# Substitutions in a nanobody designed against a BrnT family toxin

The target, a bacterial BrnT family toxin, has the sequence: MLKGELEIDGLFEWWSDKNEANIKKHHYSFKEVEKIFNDPYFYEIYDIEHSDEEQARYFGLGIIEEKCLVLQVSYTEEERIHIITARDATPKEREVYFERLRRAYC

The starting binder, a nanobody of 118 residues, has the sequence: QVQLQESGGGLVQAGGSLRLSCAASGTSRRIWYMGWYRQAPGKEREFVATITILGGTLYADSVKGRFTISRDNAKNTVYLQMNSLKPEDTAVYYCAVSLKPSGEDLYWGQGTQVTVSS

Backbone model:
């Protein structure tokens, strides 16, 4: 499959075809997902399965304050945050996010 | 690499105010978190406040409503406005920064003394 274009938005970047696929599959655009990185409780988890010596890959758990929804984002970081996918957190991931903070679910 | 220059500490009477500053240099990378920790004599270093590069803030419960954190991204400088100071706020205040969205791998300043007298 052909890659889309590299889209750059400040601190963030992504491939346009990945963004389009994410909207279709998970119903989030990467643009709206950027704000979970503003969550001071954002929780980064190293993705050992997809990381290698050349590039570290991460999962992040963060909340959109106005929606009270925990999202899971997959990304890499070098010059910018390169967003790969974003979706709702699973119930287990939601538990991890809130248990770490000793916080009731919204 | 990352170098942190703190200023603004001192002696102040209870109920007074101080403003701490910390300038970061020595890196071309974006600084995702800038924040403050403190350590009182005989106690562990504790979190005070942090601010993300996007402006999101977090405060320790003990300082909410009294302290305000802010940053100037153009100057890579973080500020802590401390109002309604109490003797319990007496501590060495440390600037800390992270270059990661995770807030891990903190770089630390040398600390500045804040003393609040009765």
């Amino acid at each position: 499959m052909l890659k889309g274009e590299l889209e750059i938005d400040g601190l963030f970047e992504w491939w346009s075809d990945k963004n389009e696929a994410n909207i279709k599959k998970h119903h989030y655009s990467f643009k709206e997902v950027e704000k979970i990185f503003n969550d001071p409780y954002f929780y980064e988890i190293y993705d050992i399965e997809h990381s290698d010596e050349e590039q570290a890959r991460y999962f992040g758990l963060g909340i959109i304050e106005e929606k009270c929804l925990v999202l899971q984002v997959s990304y890499t970081e070098e010059e910018r945050i390169h967003i790969i996918t974003a979706r709702d957190a699973t119930p287990k991931e939601r538990e991890v996010y809130f248990e770490r903070l000793r916080r009731a679910y919204c | 690499q990352v170098q942190l220059q703190e200023s603004g500490g001192g002696l102040v009477q209870a109920g007074g105010s101080l403003r701490l500053s910390c300038a970061a240099s020595g890196t071309s990378r974006r600084i995702w978190y800038m924040g403050w920790y403190r350590q009182a004599p005989g106690k562990e270093r504790e979190f005070v406040a942090t601010i993300t590069i996007l402006g999101g803030t977090l405060y320790a419960d003990s300082v909410k409503g009294r302290f305000t954190i802010s940053r100037d991204n153009a100057k890579n400088t973080v500020y802590l406005q401390m109002n309604s100071l109490k003797p319990e706020d007496t501590a060495v205040y440390y600037c800390a920064v992270s270059l990661k969205p995770s807030g891990e791998d903190l770089y630390w300043g040398q600390g500045t003394q804040v003393t609040v007298s009765s």

Residues are numbered sequentially along each chain, without an antibody numbering scheme. The site combines hydrophobic target residues, including Leu11, Phe12, Phe37, Pro40 and Phe42, with the polar Asn38 and the acidic strand residues Glu44 and Glu77. Initially, the binder's CDR1 lies against Leu11, Phe37 and Pro40, its CDR2 covers Leu11, Phe12 and much of the stretch from Phe37 to Tyr41, and its CDR3 reaches Phe42 and the glutamates.

All structures and outcomes here come from computed predictions of the interface, and no affinity has been measured. Each round modifies the best design so far, called the parent, and is compared with it.

## Round 1: G55N/L58M

The paired CDR2 substitutions G55N/L58M are predicted to be damaging. In the parent, Gly55 grazes target Asn38, while Leu58 rests on target Pro40 and Tyr41. The variant cannot be placed reliably, so its contacts are unknown and neither substitution can be singled out.

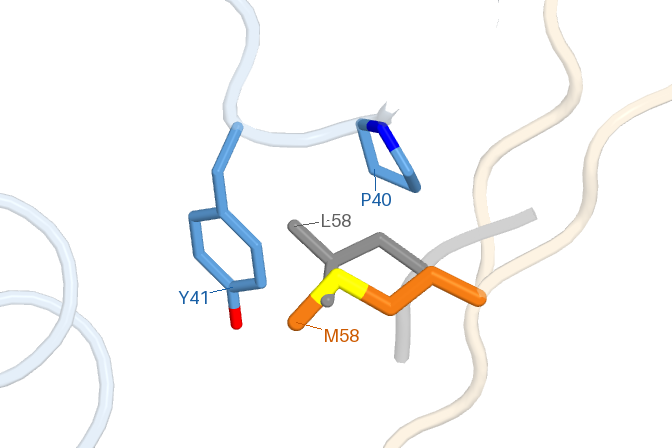
L58M beside target Pro40 and Tyr41, with the old side chain in gray, the new one in orange and target residues in blue. These views use one predicted model apiece and draw its polar contacts as dashes; the text follows the consensus of the predictions, so the two can differ.

## Round 2: G55N

G55N alone also gives a poorer predicted binder, again with an uncertain placement. Glycine permits backbone angles that most residues resist, and the neighboring Gly56 hydrogen-bonds through its backbone to target Asn38. A side chain at position 55 may disturb this arrangement. The starting design remains the parent.

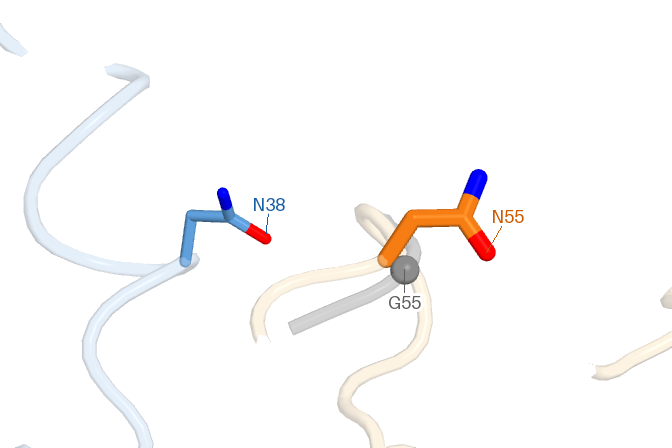
G55N beside target Asn38.

## Round 3: T52A/P101V

With T52A in CDR2 and P101V in CDR3, the modelled interface deteriorates. Thr52 hydrogen-bonds to target Asn38 and touches Pro40, while Pro101 lies against target Phe42 and Glu77. Alanine offers less surface and valine lacks proline's rigid ring. Either could matter, but no dependable complex emerges to distinguish them.

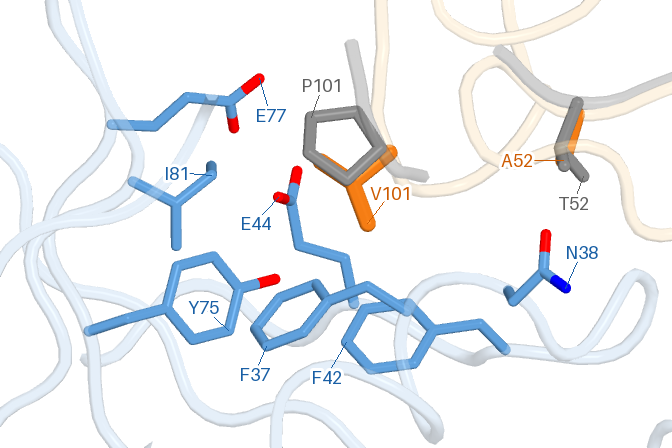
T52A/P101V with target residues including Phe37, Asn38, Phe42 and Glu77.

## Round 4: S102R/E104D

The CDR3 pair S102R/E104D is predicted to be advantageous and becomes the parent. Arg102 packs against target Glu44, as serine did, and position 104 makes no persistent contact with either side chain. The contacts therefore do not explain the gain. A positive charge near Glu44 is a plausible contributor, although the two substitutions are not separated.

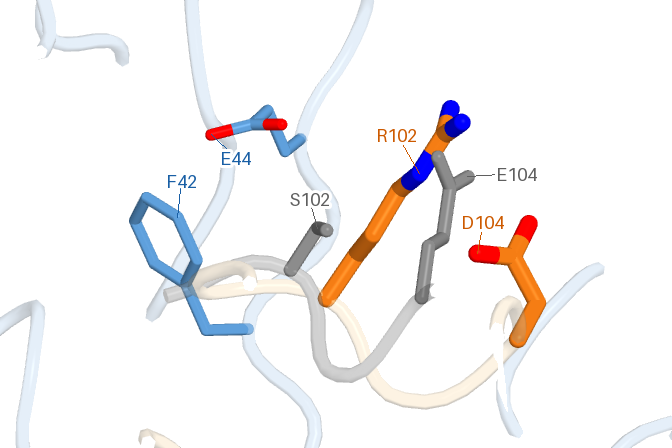
S102R/E104D with target Phe42 and Glu44.

## Round 5: Y33E

Y33E, in CDR1, is predicted to diminish binding sharply. The parent's Tyr33 only brushes target Asp39, Pro40 and Phe42, yet the variant has no well-defined binding mode. Glutamate removes an aromatic surface and brings negative charge near Asp39, both probably unfavorable.

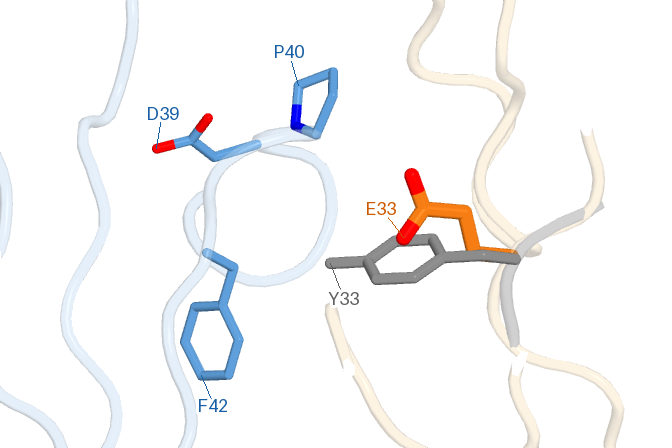
Y33E near target Asp39, Pro40 and Phe42.

## Round 6: T52R/R102H

Combining T52R with R102H yields a much poorer predicted binder, whose position on the target is unresolved. A long, charged arginine may fit badly where Thr52 meets target Asn38 and Pro40. Histidine, meanwhile, is shorter than Arg102 and mostly neutral, so it may complement target Glu44 less well. Their individual effects are unknown.

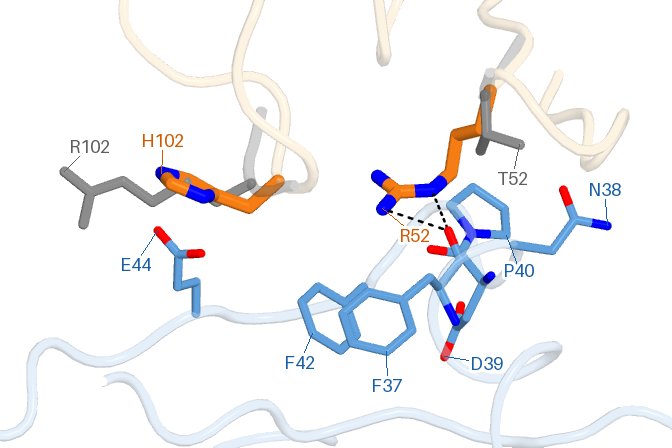
T52R/R102H with target residues including Asn38, Pro40 and Glu44.

## Round 7: L54A/G55L

The modelled interface deteriorates greatly with L54A/G55L, and no reliable arrangement is found. Leu54 normally sits against target Phe12, Phe37 and Asn38, a span that alanine would struggle to cover. Leucine at 55 also replaces the flexible glycine beside Asn38, so lost packing and CDR2 strain are both possible causes.

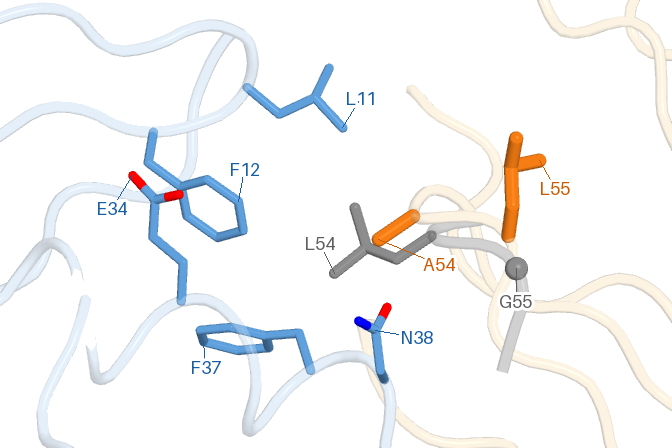
L54A/G55L with target residues including Phe12, Phe37 and Asn38.

## Round 8: R102Y

On its own, R102Y is predicted to be severely damaging. Arg102 lies against target Glu44, whereas the tyrosine variant cannot be positioned with confidence. Since the uncharged serine supported a defined complex, loss of charge may be only part of the cause; the rigid ring may also fit poorly.

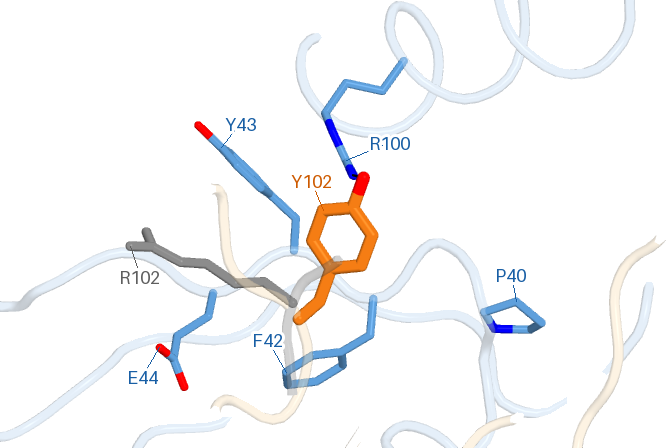
R102Y with target residues including Phe42, Tyr43 and Glu44.

## Round 9: T52I

T52I is predicted to boost binding substantially and is carried forward. Threonine's hydrogen bond to target Asn38 disappears, but Ile52 packs along Asn38, Asp39 and Pro40. Isoleucine keeps the β-branched shape while adding nonpolar surface, which apparently outweighs both that bond and a lost contact between binder Pro101 and target Glu44.

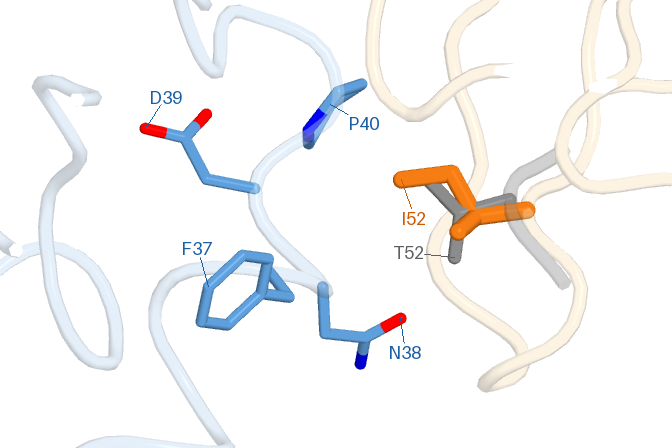
T52I against target Phe37, Asn38, Asp39 and Pro40.

## Round 10: L54F

A far poorer predicted binder results from L54F. In the new parent, Leu54 nestles among target Leu11, Phe12, Phe37 and Asn38. Phenylalanine is also hydrophobic, but its variant has no trustworthy placement, suggesting that a larger, flat side chain does not fit this patch.

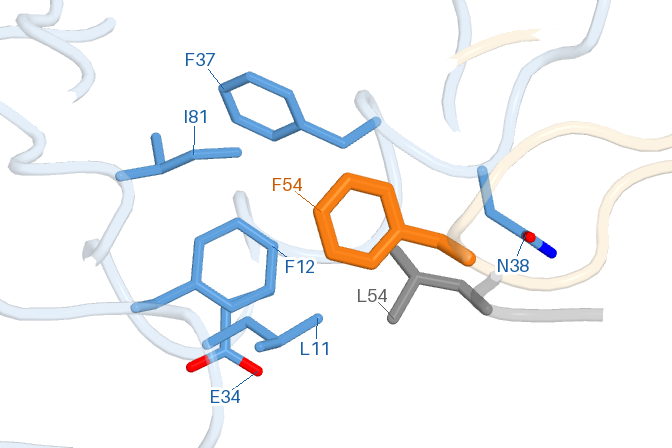
L54F among target residues including Leu11, Phe12, Phe37 and Asn38.

## Round 11: I52Y/R102Y

Under I52Y/R102Y, the modelled interface deteriorates markedly and the binding mode becomes uncertain. Bulky rings replace Ile52, at target Asn38 to Pro40, and Arg102, at target Glu44. R102Y was already very damaging in an earlier parent, so this round says little about tyrosine at 52.

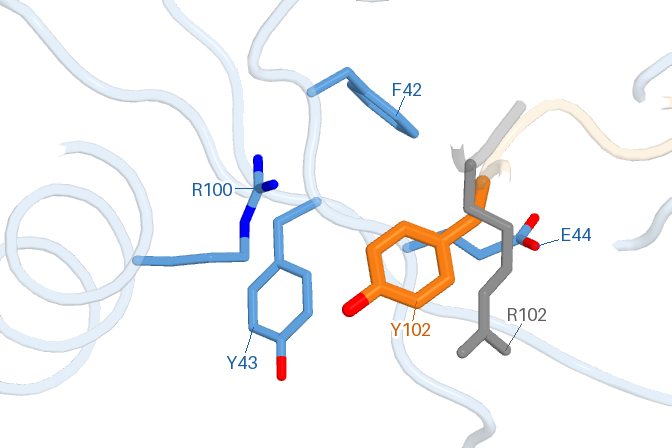
R102Y, with the variant laid onto the parent's pose, near target Phe42, Tyr43, Glu44 and Arg100.

## Round 12: I53K

I53K, in CDR2, is predicted to be strongly damaging. Ile53 makes a hydrophobic contact with target Leu11, and the lysine variant fails to settle into a credible complex. A flexible, charged side chain is probably a poor partner for this nonpolar surface.

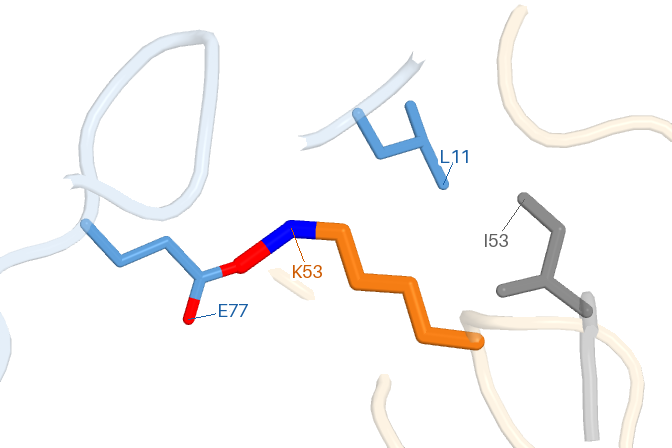
I53K with target Leu11 and Glu77.

## Round 13: I52S

I52S is predicted to diminish binding greatly, leaving the variant's contacts undetermined. Serine has a hydroxyl like the original threonine, but little bulk with which to cover target Asn38, Asp39 and Pro40 as Ile52 does. Together with round 9, this suggests that well-fitted packing matters more here than hydrogen bonding.

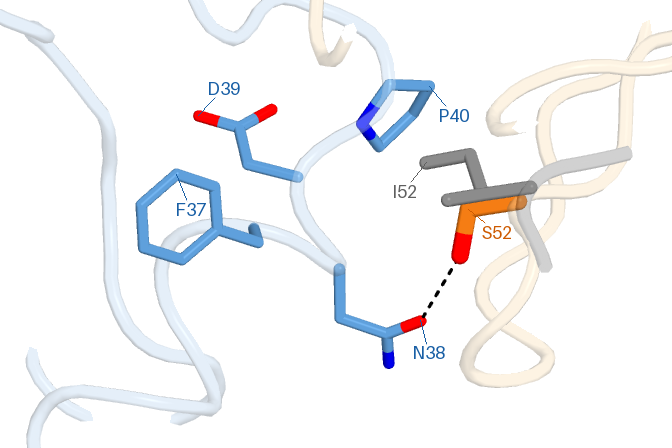
I52S beside target Phe37, Asn38, Asp39 and Pro40.

## Round 14: I53M

The I53M variant is a much poorer predicted binder, without a convincing fit to the target. Methionine preserves the hydrophobic character that Ile53 presents to target Leu11, so lysine's charge is unlikely to be the whole story in round 12. Both replacements are long and unbranched, pointing to a preference for isoleucine's compact shape.

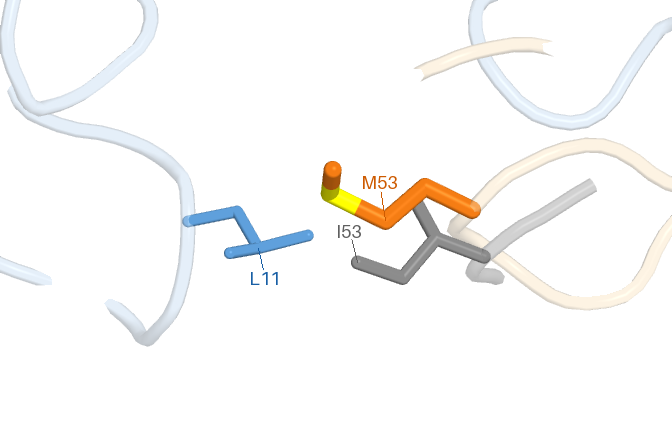
I53M beside target Leu11.

## Round 15: Y33L

With Y33L, the modelled interface deteriorates heavily. Tyr33 lightly touches target Asp39, Pro40 and Phe42, while Leu33 holds no lasting contact. The penalty is larger than such light contacts would suggest. As glutamate also fared badly, tyrosine's reach, ring or hydroxyl may be what this position needs.

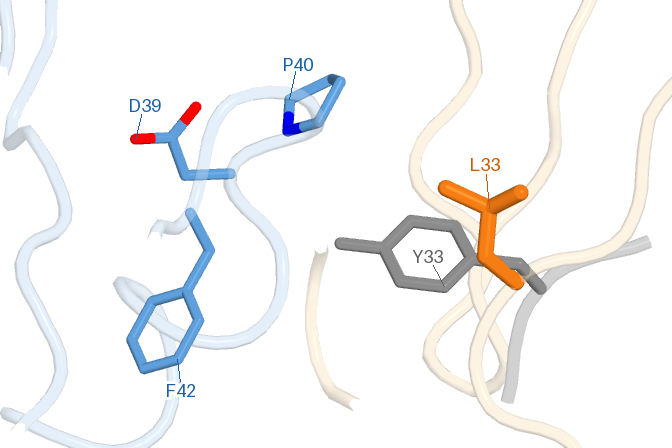
Y33L near target Asp39, Pro40 and Phe42.

## Round 16: K100N

K100N, in CDR3, is predicted to be damaging. The binder's Lys100 just reaches target Glu44 and Glu77, but the shorter, neutral asparagine makes no consistent contact. Even a loosely placed positive charge seems useful beside these acids.

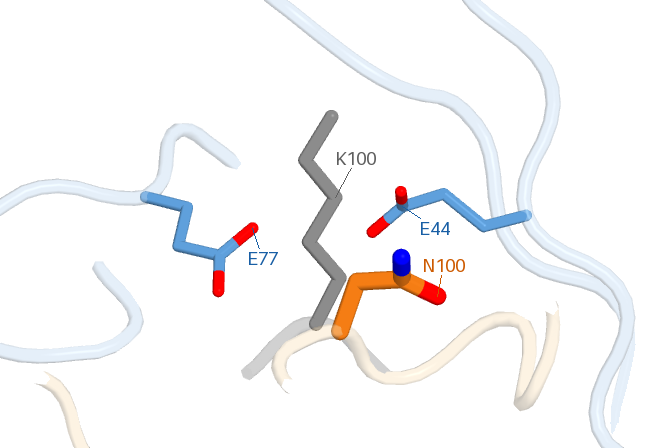
K100N near target Glu44 and Glu77.

## Round 17: K100R

The modelled interface improves greatly with K100R, which becomes the parent. Where lysine only skimmed target Glu44 and Glu77, the binder's Arg100 forms a salt bridge with Glu44 and packs against target Tyr58. Its broad guanidinium group suits both interactions.

Elsewhere, binder Tyr33 gains a hydrogen bond to the backbone of target Asp39, binder Thr50 meets target Tyr105, and binder Pro101 meets target Phe37. Anchoring CDR3 may thus seat the whole nanobody more closely.

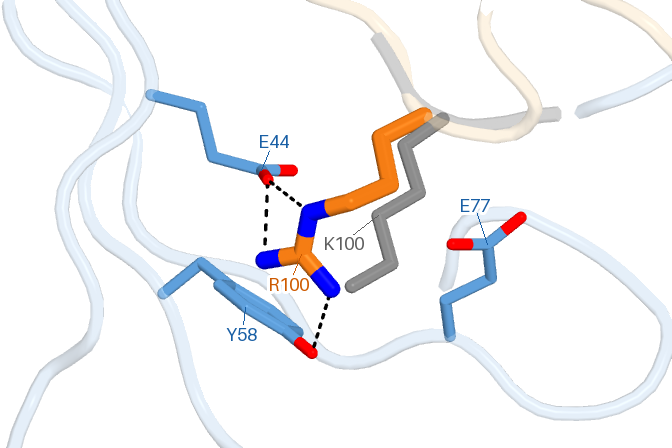
K100R with target Glu44, Tyr58 and Glu77.

## Round 18: G55N/G103T

G55N/G103T is predicted to diminish binding. Asn55 grazes target Asn38, much as glycine did. In CDR3, Thr103 packs on target Tyr105, where Gly103 made only glancing contact with target Arg100 and Tyr105. However, binder Tyr33 loses its hydrogen bond to Asp39, Ile52 loses Pro40, and Pro101 loses Phe37. The new contact apparently does not compensate, although G103T cannot be judged separately from G55N, which was damaging alone in round 2.

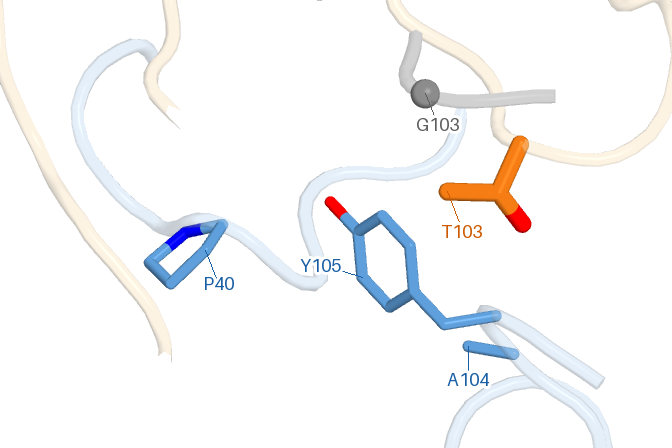
G103T with target Pro40, Ala104 and Tyr105.

## The final design

The best design is that of round 17, carrying T52I/K100R/S102R/E104D. It is a far better predicted binder than the starting nanobody, and its interface is modelled with confidence.

Its sequence is: QVQLQESGGGLVQAGGSLRLSCAASGTSRRIWYMGWYRQAPGKEREFVATIIILGGTLYADSVKGRFTISRDNAKNTVYLQMNSLKPEDTAVYYCAVSLRPRGDDLYWGQGTQVTVSS

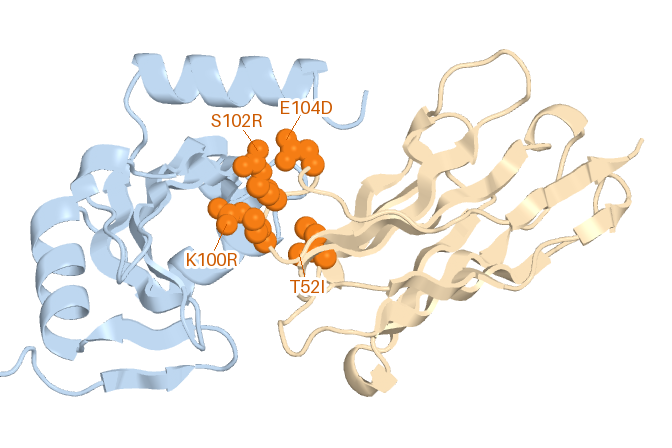
The final complex, with the target in pale blue, the binder in pale orange and side chains that differ from the start as orange spheres.

## What this target wants from a binder

On the target's hydrophobic patch and adjoining loop, the predictions favor closely fitted aliphatic side chains in CDR2: Ile52 along Asn38 to Pro40, Ile53 on Leu11, and Leu54 against Phe12 and Phe37. In CDR1, they favor Tyr33, which bonds to the backbone of target Asp39. Binder Arg30 and Trp32 also cover this side of the site, though neither was varied.

Near target Glu44, the predictions favor positive charge in CDR3. The clearest case is arginine at binder position 100, supported by Arg102, with Pro101 packing on target Phe37 and Phe42. In the final model, binder Asp104 forms a salt bridge with the target's own Arg100, although its contribution was never isolated. Binder Phe47, Thr50 and Leu58 extend the interface onto target Tyr105.

The predictions argue against serine at 52, long unbranched residues at 53, phenylalanine at 54, glutamate or leucine at 33, asparagine at 100 and tyrosine at 102. Gly55 is best retained, since every variant replacing it fared worse. Hydrophobicity or charge alone appears insufficient: the favored side chains also have the shape and reach to fit their part of the target.